Student: The target is PhnG, a protein of the bacterial phosphonate C-P lyase system. The site in question spans two helices, neighbouring strands and the loops beside them, and the binder is an antibody Fv.

Target sequence: MKYDADYVMCECPLEPLKGFVEEIEKDYPVRVVKSPDVCLTMVRAEDSLEKQEFYLGEVLTTECEVEVQGEAGYGLCIGEEPVRGYCIAVMDALVRCASDDRRIKEFLDGQSEAVHQSEKEEYARSLQTRVDFKLMEED

Starting design: VH: EVQLQQSGPELVKPGASVKMSCKASGYYSDKHAINWVKQSHGKSLEWIGRILPWLDFIFYNQKFKGKATLTVDKSSRTAHMELRSLTSADSALYFCVRSSDSNDRGMLYWGQGTTVTVSS VL: DILLTQSPAILSVSPGERVSFSCRASQSLLIFLHWYQQRTNGSPRLVIKYTNQLESGIPSRFSGSGSGTDFTLSINSVESEDIADYYCQQNKSFPFTFGGGTKLEIK

Computed backbone of the complex, before any changes:
């Protein structure tokens, strides 16, 4: 299963993410442009037959915008999670302005593997109960 | 520039309730959080809660849950806070505080404060 | 609740001196620490947001620094108009909390 960075950052454990961002802030000063706060985000879907977008509903999210070395970073996550929203925004900016800093890629790769491993364990447990909730979230 | 006008001083008896108001003037958008802050004379500030009018969300400091009730009248652009079952510990200066024009958790524009005095 | 401890309670300096205000948090705040100025009989006024971002209209002699649990507000060359109480505040976690304040006096 392919994982994108937004999915990984929303699903990864918060404490390692928070710890990494705290350390990286020492080398990359962050300017908050839009503070992390709750909002309603429109959810759009595509009609598989006509390939047109349509409005599905709204979900509570946390939105944040930062700037690092002139690069904008945007954070969006489900629920009221201001720390995670901030951390996602910082990482989003860093992947562009600090692309040659190996710490960034190595951290993201490690979190991607942790999320993948956690979902393998979850799937193995669900085979005993035949609970398959996660497939509804791939669309 | 945004200016917040709060209602005048209140002198009340123990056990009573008081409802104070906070109204924005100047440029206004209903997409800003309104916070309420208590200041006891010469002491630290205490955050009471915040209301997000466009979402109808209210976040309370647990210490003030049941004591304070936050509301907003969107048509008059007036925020209200009601304090109930007043005791001498509730005597304080109460500020309303609005965030900036961006949607943030900041507390940028402070009202002048409403003094509540609870006398025996 | 996140406890913010400000020290000292009173700073007394001569005009033109550099002064620093300390705020220590009971847990890491990342960048979510802010500073307010309150003059006698006035309302609090935001000075520094997000650790080190100077608020519009605040003189450039004010600056902020710090990370994690230790934060500093500095005034490079104190002026008489800076006589006030200074508070730190965190908005990382509910409930939002304030420090106990530091009073600045001019000798």
């Amino acid at each position: 299963m392919k994982y994108d960075a937004d999915y990984v950052m929303c699903e990864c454990p918060l404490e390692p993410l928070k710890g990494f961002v705290e350390e990286i802030e020492k080398d990359y000063p962050v300017r908050v442009v839009k503070s992390p706060d709750v909002c309603l985000t429109m959810v759009r879907a595509e009609d598989s037959l006509e390939k047109q977008e349509f409005y599905l509903g709204e979900v509570l999210t946390t939105e944040c915008e930062v700037e690092v070395q002139g690069e904008a970073g945007y954070g969006l996550c489900i629920g009221e999670e201001p720390v995670r929203g901030y951390c996602i925004a910082v990482m989003d900016a860093l992947v562009r302005c600090a692309s040659d800093d190996r710490r960034i890629k190595e951290f993201l790769d490690g979190q991607s593997e942790a999320v993948h491993q956690s979902e393998k364990e979850e799937y193995a447990r669900s085979l005993q109960t035949r609970v398959d909730f996660k497939l509804m979230e791939e669309d | 520039e945004v200016q917040l006008q709060q209602s005048g001083p209140e002198l009340v008896k123990p056990g009573a309730s008081v409802k104070m108001s906070c109204k924005a003037s100047g440029y206004y958008s209903d997409k800003h959080a309104i916070n309420w802050v208590k200041q006891s004379h010469g002491k630290s500030l205490e955050w009471i809660g915040r209301i997000l009018p466009w979402l109808d969300f209210i976040f309370y400091n647990q210490k003030f849950k049941g004591k304070a009730t936050l509301t907003v009248d969107k048509s008059s652009r007036t925020a209200h806070m009601e304090l109930r079952s007043l005791t001498s510990a509730d005597s304080a200066l109460y500020f309303c505080v609005r965030s900036s024009d961006s949607n943030d958790r900041g507390m940028l524009y402070w009202g002048q404060g409403t003094t509540v005095t609870v006398s025996s | 609740d996140i406890l913010l401890t400000q020290s000292p309670a009173i700073l007394s300096v001569s005009p033109g001196e550099r002064v620093s205000f300390s705020c220590r948090a009971s847990q890491s705040l990342l960048i979510f620490l802010h500073w307010y100025q309150q003059r006698t009989n006035g309302s609090p006024r935001l000075v520094i947001k997000y650790t080190n971002q100077l608020e519009s209209g605040i003189p450039s002699r004010f600056s902020g620094s710090g990370s994690g649990t230790d934060f500093t507000l500095s005034i490079n060359s104190v002026e008489s108009e800076d006589i006030a109480d200074y508070y730190c505040q965190q908005n990382k976690s509910f409930p939002f909390t304030f420090g106990g304040g530091t009073k600045l006096e001019i000798k």

How should I read the comparisons?

Tutor: All structures and binding effects here are computed, and none is an experimental measurement. Each step is compared with the parent, the best design so far. Binder residues are labelled heavy or light, and numbering runs sequentially along each chain, without an antibody numbering scheme.

Student: What does heavy R105V do in CDR-H3?

Tutor: It brings a large predicted loss. The arginine forms a salt bridge with target Glu80, hydrogen-bonds to Ser35 through a backbone contact, and lies against Pro36, Asp37 and Pro82. With valine, the binder has no reliable placement, plausibly because both reach and charge are gone.

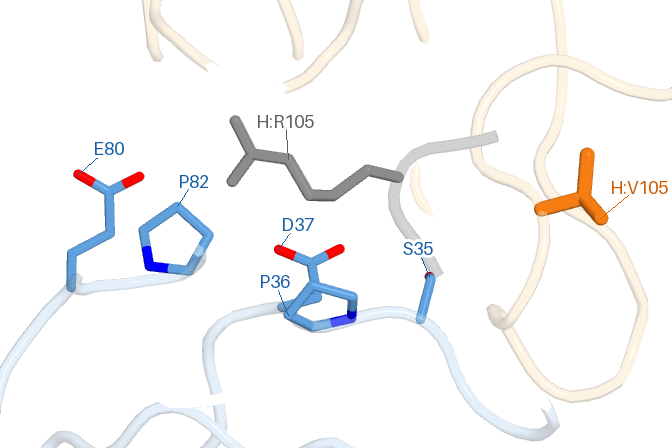
Heavy R105V on the parent's pose near target Ser35, Asp37, Glu80 and Pro82, with the old side chain gray, the new one orange and target residues blue. Here and below, any dashes link polar atoms that lie close in one sampled model; the text counts only contacts that most of the models share.

Student: And light K92W, in CDR-L3?

Tutor: Computed binding goes down sharply. The lysine touches target Val83 but sits near the like charge of Lys18. Tryptophan removes that charge, yet leaves the complex uncertain, so its double ring may be too bulky here.

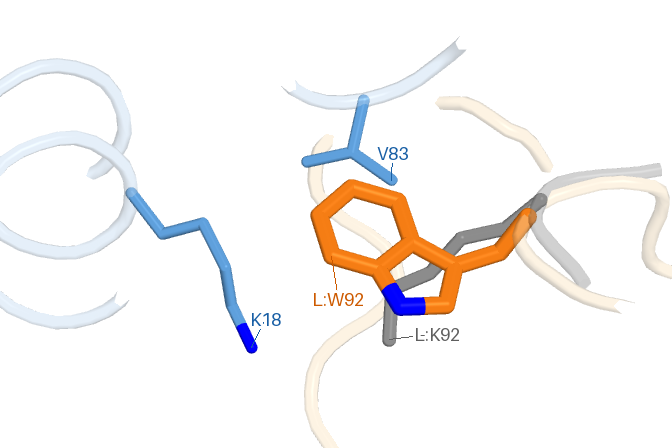
Light K92W beside target Lys18 and Val83.

Student: What about heavy N103M, in CDR-H3?

Tutor: It comes out far behind in the prediction. The asparagine only grazes target Lys34, Ser35 and Asp37 through Cys39, and the methionine variant has no dependable pose. Such faint contacts don't explain a loss this large.

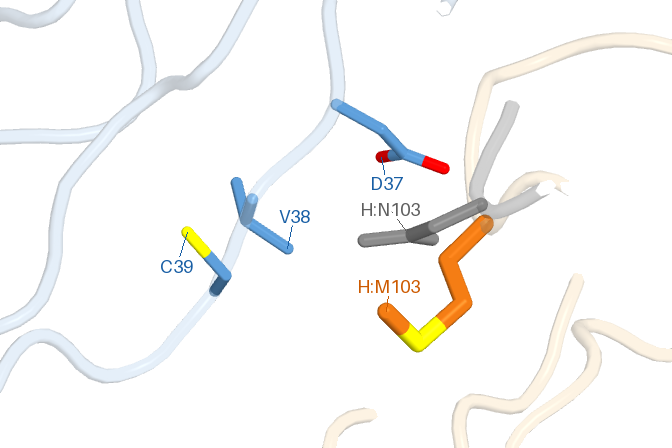
Heavy N103M on the parent's pose, with target Asp37, Val38 and Cys39.

Student: How does heavy L108A fare, further along that loop?

Tutor: It is expected to reduce affinity. The leucine has no lasting contact with the target, yet alanine leaves the docking uncertain. Leucine may support the loop's shape, though the contacts cannot show that.

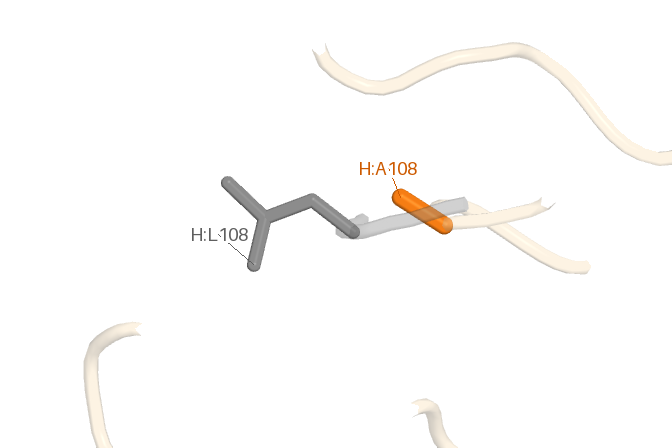
Heavy L108A, with no target residue near enough to draw.

Student: What happens with light I31F, in CDR-L1?

Tutor: Predicted binding is greatly reduced. The isoleucine nestles against target Val30, Val32 and Tyr86, whereas the phenylalanine variant cannot be placed with confidence. Both are hydrophobic, which suggests that size and shape matter on this patch.

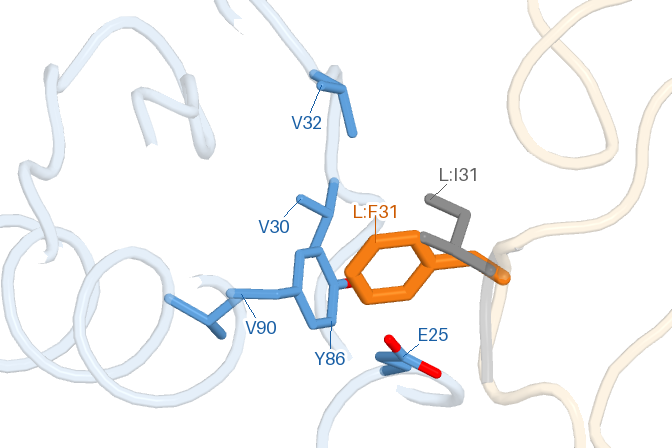
Light I31F on the parent's pose, with target Val30, Val32 and Tyr86.

Student: And light K92D?

Tutor: That is a predicted loss. Aspartate could in principle attract target Lys18, which lysine repels, but no trustworthy pose emerges. Perhaps it is too short and polar to replace the packing against target Val83.

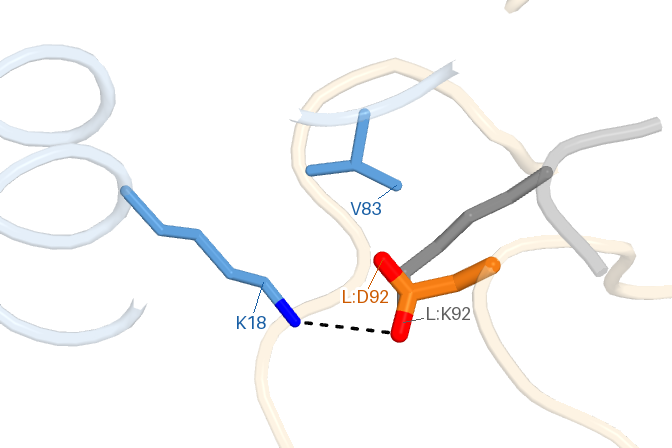
Light K92D near target Lys18 and Val83.

Student: What does heavy G106R do in CDR-H3?

Tutor: Computed binding drops steeply. The glycine just brushes target Ser35, and with arginine the binding arrangement is unresolved. There may be no room for a long side chain, or the loop may need glycine's backbone freedom.

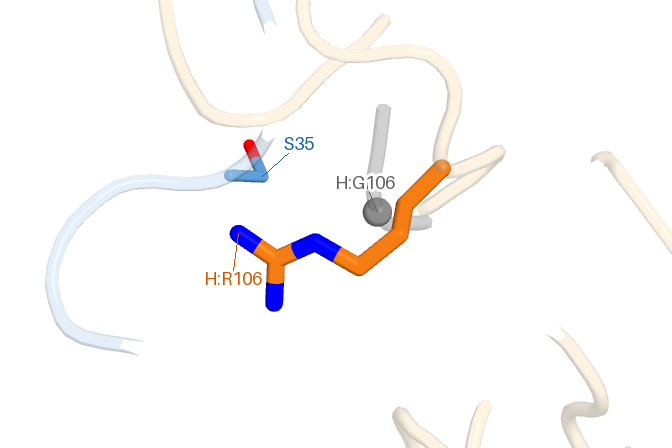
Heavy G106R next to target Ser35.

Student: How about heavy D104I, in the same loop?

Tutor: It gives a predicted gain and becomes the parent. The aspartate only skims target Ser35 and Asp37. Isoleucine packs against target Val38 and Leu60, and its backbone hydrogen-bonds to that of Val38. A nonpolar side chain probably suits these strands better than an acid near Asp37.

The pose also shifts. Heavy Arg50 trades its salt bridge from target Asp37 to Glu80, heavy Asn103 settles against Asp37, and heavy Arg105 adds packing with Glu80. Heavy Leu55 leaves target Val38 and Leu40. The gain may reflect this whole rearrangement.

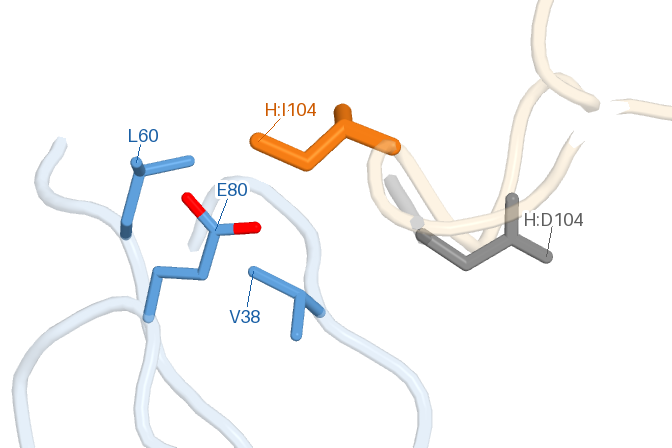
Heavy D104I with the old binder laid onto the new pose, showing target Val38, Leu60 and Glu80.

Student: On that parent, what does light K92Y do?

Tutor: Predicted binding is greatly improved, and the substitution is carried forward. The lysine rests against target Lys18, positive beside positive. Tyrosine hydrogen-bonds to Lys18 and packs against both it and Val83, although light Ile31 loses touch with target Val32.

Tryptophan and aspartate also remove the repulsion, so tyrosine's particular fit, a single ring with a hydroxyl, probably counts. Those two belong to the earlier parent, however, so the comparison is imperfect.

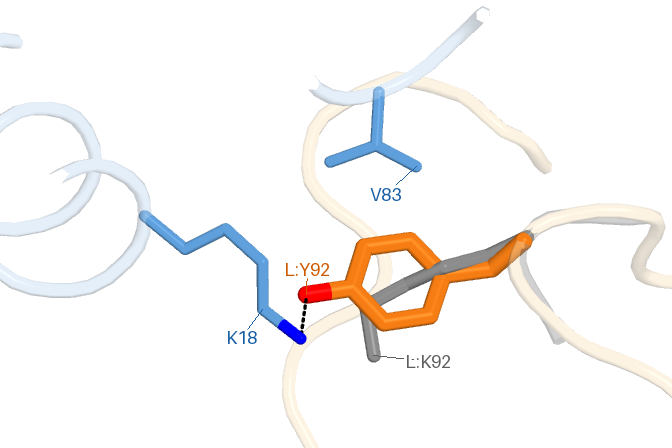
Light K92Y with target Lys18 and Val83.

Student: What comes of heavy R105K?

Tutor: It is expected to reduce affinity substantially. Arginine now lies along target Val38, Glu80 and Pro82 and keeps its salt bridge with Glu80. Lysine holds no steady contact. Hydrogen bonds also disappear from heavy Asn103 to target Asp37 and Val38, and from light Ser28 to target Glu22. Taken with valine, this suggests a need for arginine's long, flat-ended side chain, beyond charge alone.

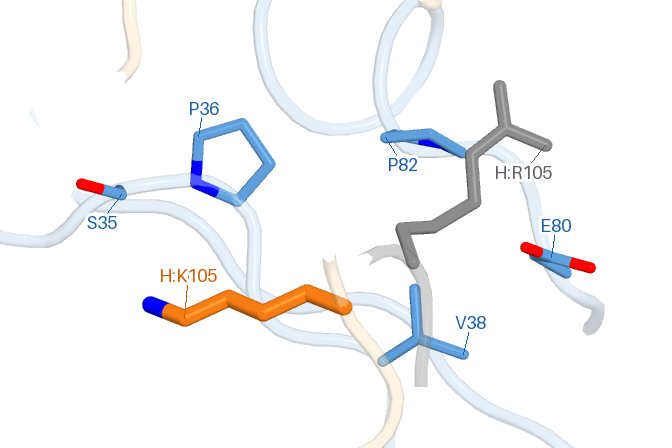
Heavy R105K among target Val38, Glu80 and Pro82.

Student: And light I31Y?

Tutor: This step is a large predicted loss. Isoleucine contacts target Pro36 and Tyr86, while tyrosine keeps only Tyr86. Light Gln53 gains a hydrogen bond to target Ser35, but heavy Asn103 loses its own to Asp37. As with phenylalanine, an aromatic ring seems to fit poorly here.

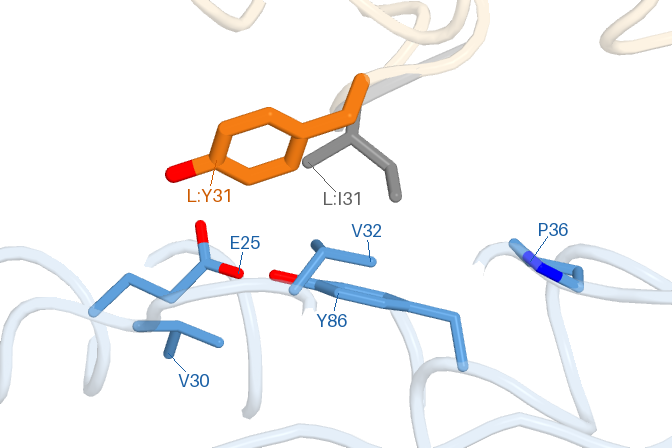
Light I31Y near target Val32, Pro36 and Tyr86.

Student: What about heavy F57Q, in CDR-H2?

Tutor: It comes out ahead in the prediction and is kept. The phenylalanine, which touches target Leu60 in the starting design, has no stable partner in this parent. Glutamine only just reaches target Glu80. A polar group may be preferable to an idle hydrophobic ring, but the contacts don't establish why.

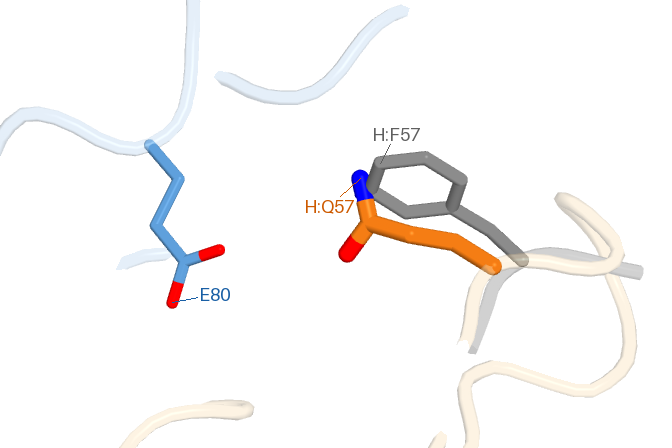
Heavy F57Q beside target Glu80.

Student: How does heavy N103R compare?

Tutor: Computed binding goes down. Asparagine sits against target Asp37 and hydrogen-bonds to it and to the backbone of Val38. Arginine keeps the packing but makes neither bond, nor a salt bridge. New contacts from heavy Ile104, light Tyr50 and light Gln53 don't make up the difference. Together with methionine, this points to a preference for a short polar side chain.

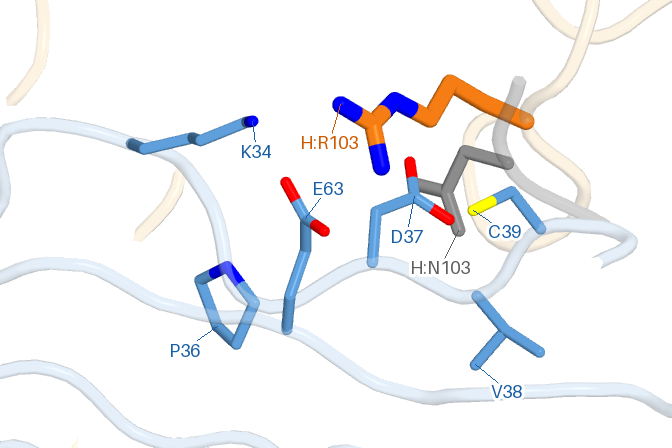
Heavy N103R with target Asp37, Val38 and Cys39.

Student: What does heavy L55K do in CDR-H2?

Tutor: Predicted binding is essentially unchanged, so the parent stays. Leucine touches target Leu60, and lysine finds no regular partner. That contact apparently contributes little, perhaps because heavy Ile104 also covers Leu60.

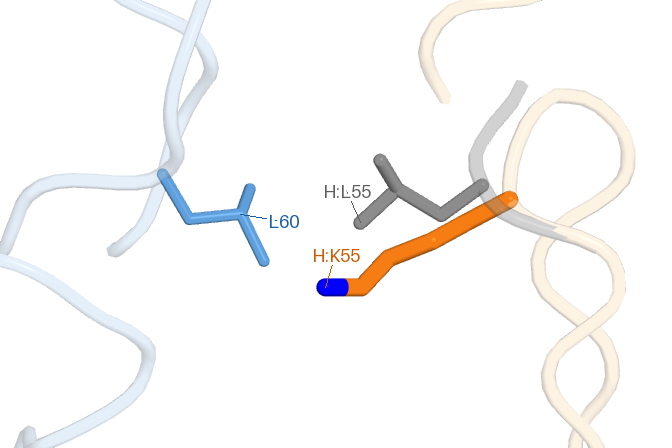
Heavy L55K near target Leu60.

Student: And light S28K, in CDR-L1?

Tutor: It comes out about level in the prediction and is not kept. Serine has only a glancing contact with target Glu22. Lysine leans on Glu22 and forms a salt bridge with target Glu23, but also approaches Lys26, so attraction and repulsion may cancel.

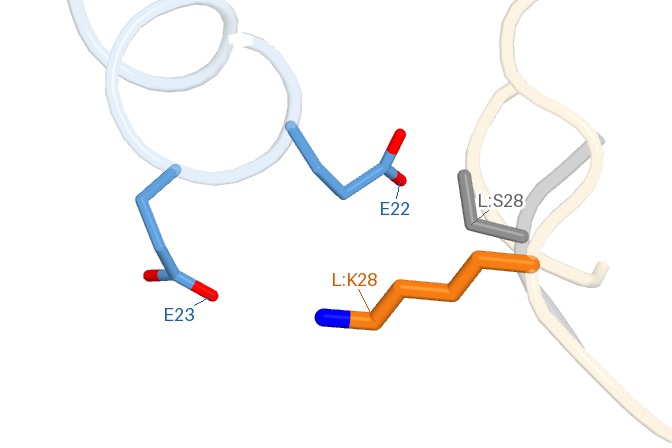
Light S28K beside target Glu22 and Glu23.

Student: What happens with heavy W54K, in CDR-H2?

Tutor: Computed binding hardly moves, and tryptophan stays. Both residues pack against target Leu40, and lysine adds a salt bridge with Glu58. Heavy Leu52 and Leu55 also pick up contacts with target Leu60 and Leu40, respectively. The additions bring no clear benefit, possibly because they only offset the loss of the large ring.

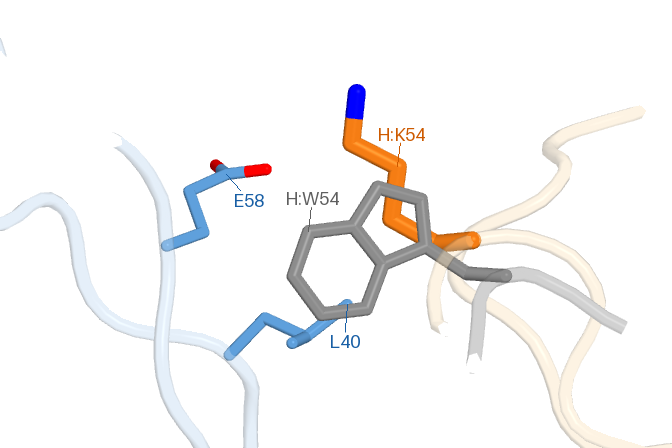
Heavy W54K with target Leu40 and Glu58.

Student: Which design ranks highest overall?

Tutor: The one carrying heavy D104I, light K92Y and heavy F57Q. Its predicted binding is far better than that of the starting design, and its interface is modelled with confidence.

Final design: VH: EVQLQQSGPELVKPGASVKMSCKASGYYSDKHAINWVKQSHGKSLEWIGRILPWLDQIFYNQKFKGKATLTVDKSSRTAHMELRSLTSADSALYFCVRSSDSNIRGMLYWGQGTTVTVSS VL: DILLTQSPAILSVSPGERVSFSCRASQSLLIFLHWYQQRTNGSPRLVIKYTNQLESGIPSRFSGSGSGTDFTLSINSVESEDIADYYCQQNYSFPFTFGGGTKLEIK

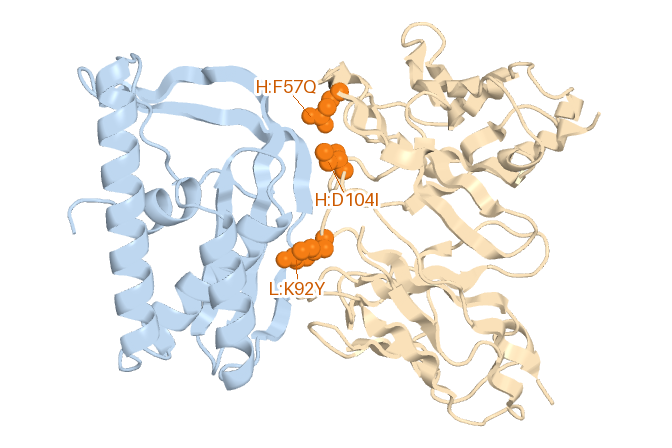
The whole final complex, with the target pale blue, the binder pale orange and side chains that differ from the start as orange spheres.

Student: So what does this target want from a binder?

Tutor: The predictions favor a CDR-H3 with three complementary side chains. Heavy Asn103 offers a short amide to target Asp37 and the Val38 backbone. Heavy Ile104 gives hydrophobic cover to target Val38 and Leu60. Heavy Arg105 pairs with target Glu80, as does heavy Arg50, while heavy Lys31 pairs with target Glu58.

On the light chain, they favor branched, aliphatic Ile31 against target Pro36 and Tyr86, and Tyr92 against target Lys18 and Val83. Light Leu30, Phe32 and Tyr50 extend that packing. Glutamine is preferred to phenylalanine at heavy 57, while lysine at heavy 54, heavy 55 or light 28 makes little difference, even when it adds a salt bridge.

The predictions argue against aromatic rings at light 31, charged residues or tryptophan at light 92, long side chains at heavy 103 and aspartate at heavy 104. They also favor keeping heavy Gly106 and Leu108 despite their scant contact, and keeping heavy Arg105, where even lysine is a poor substitute.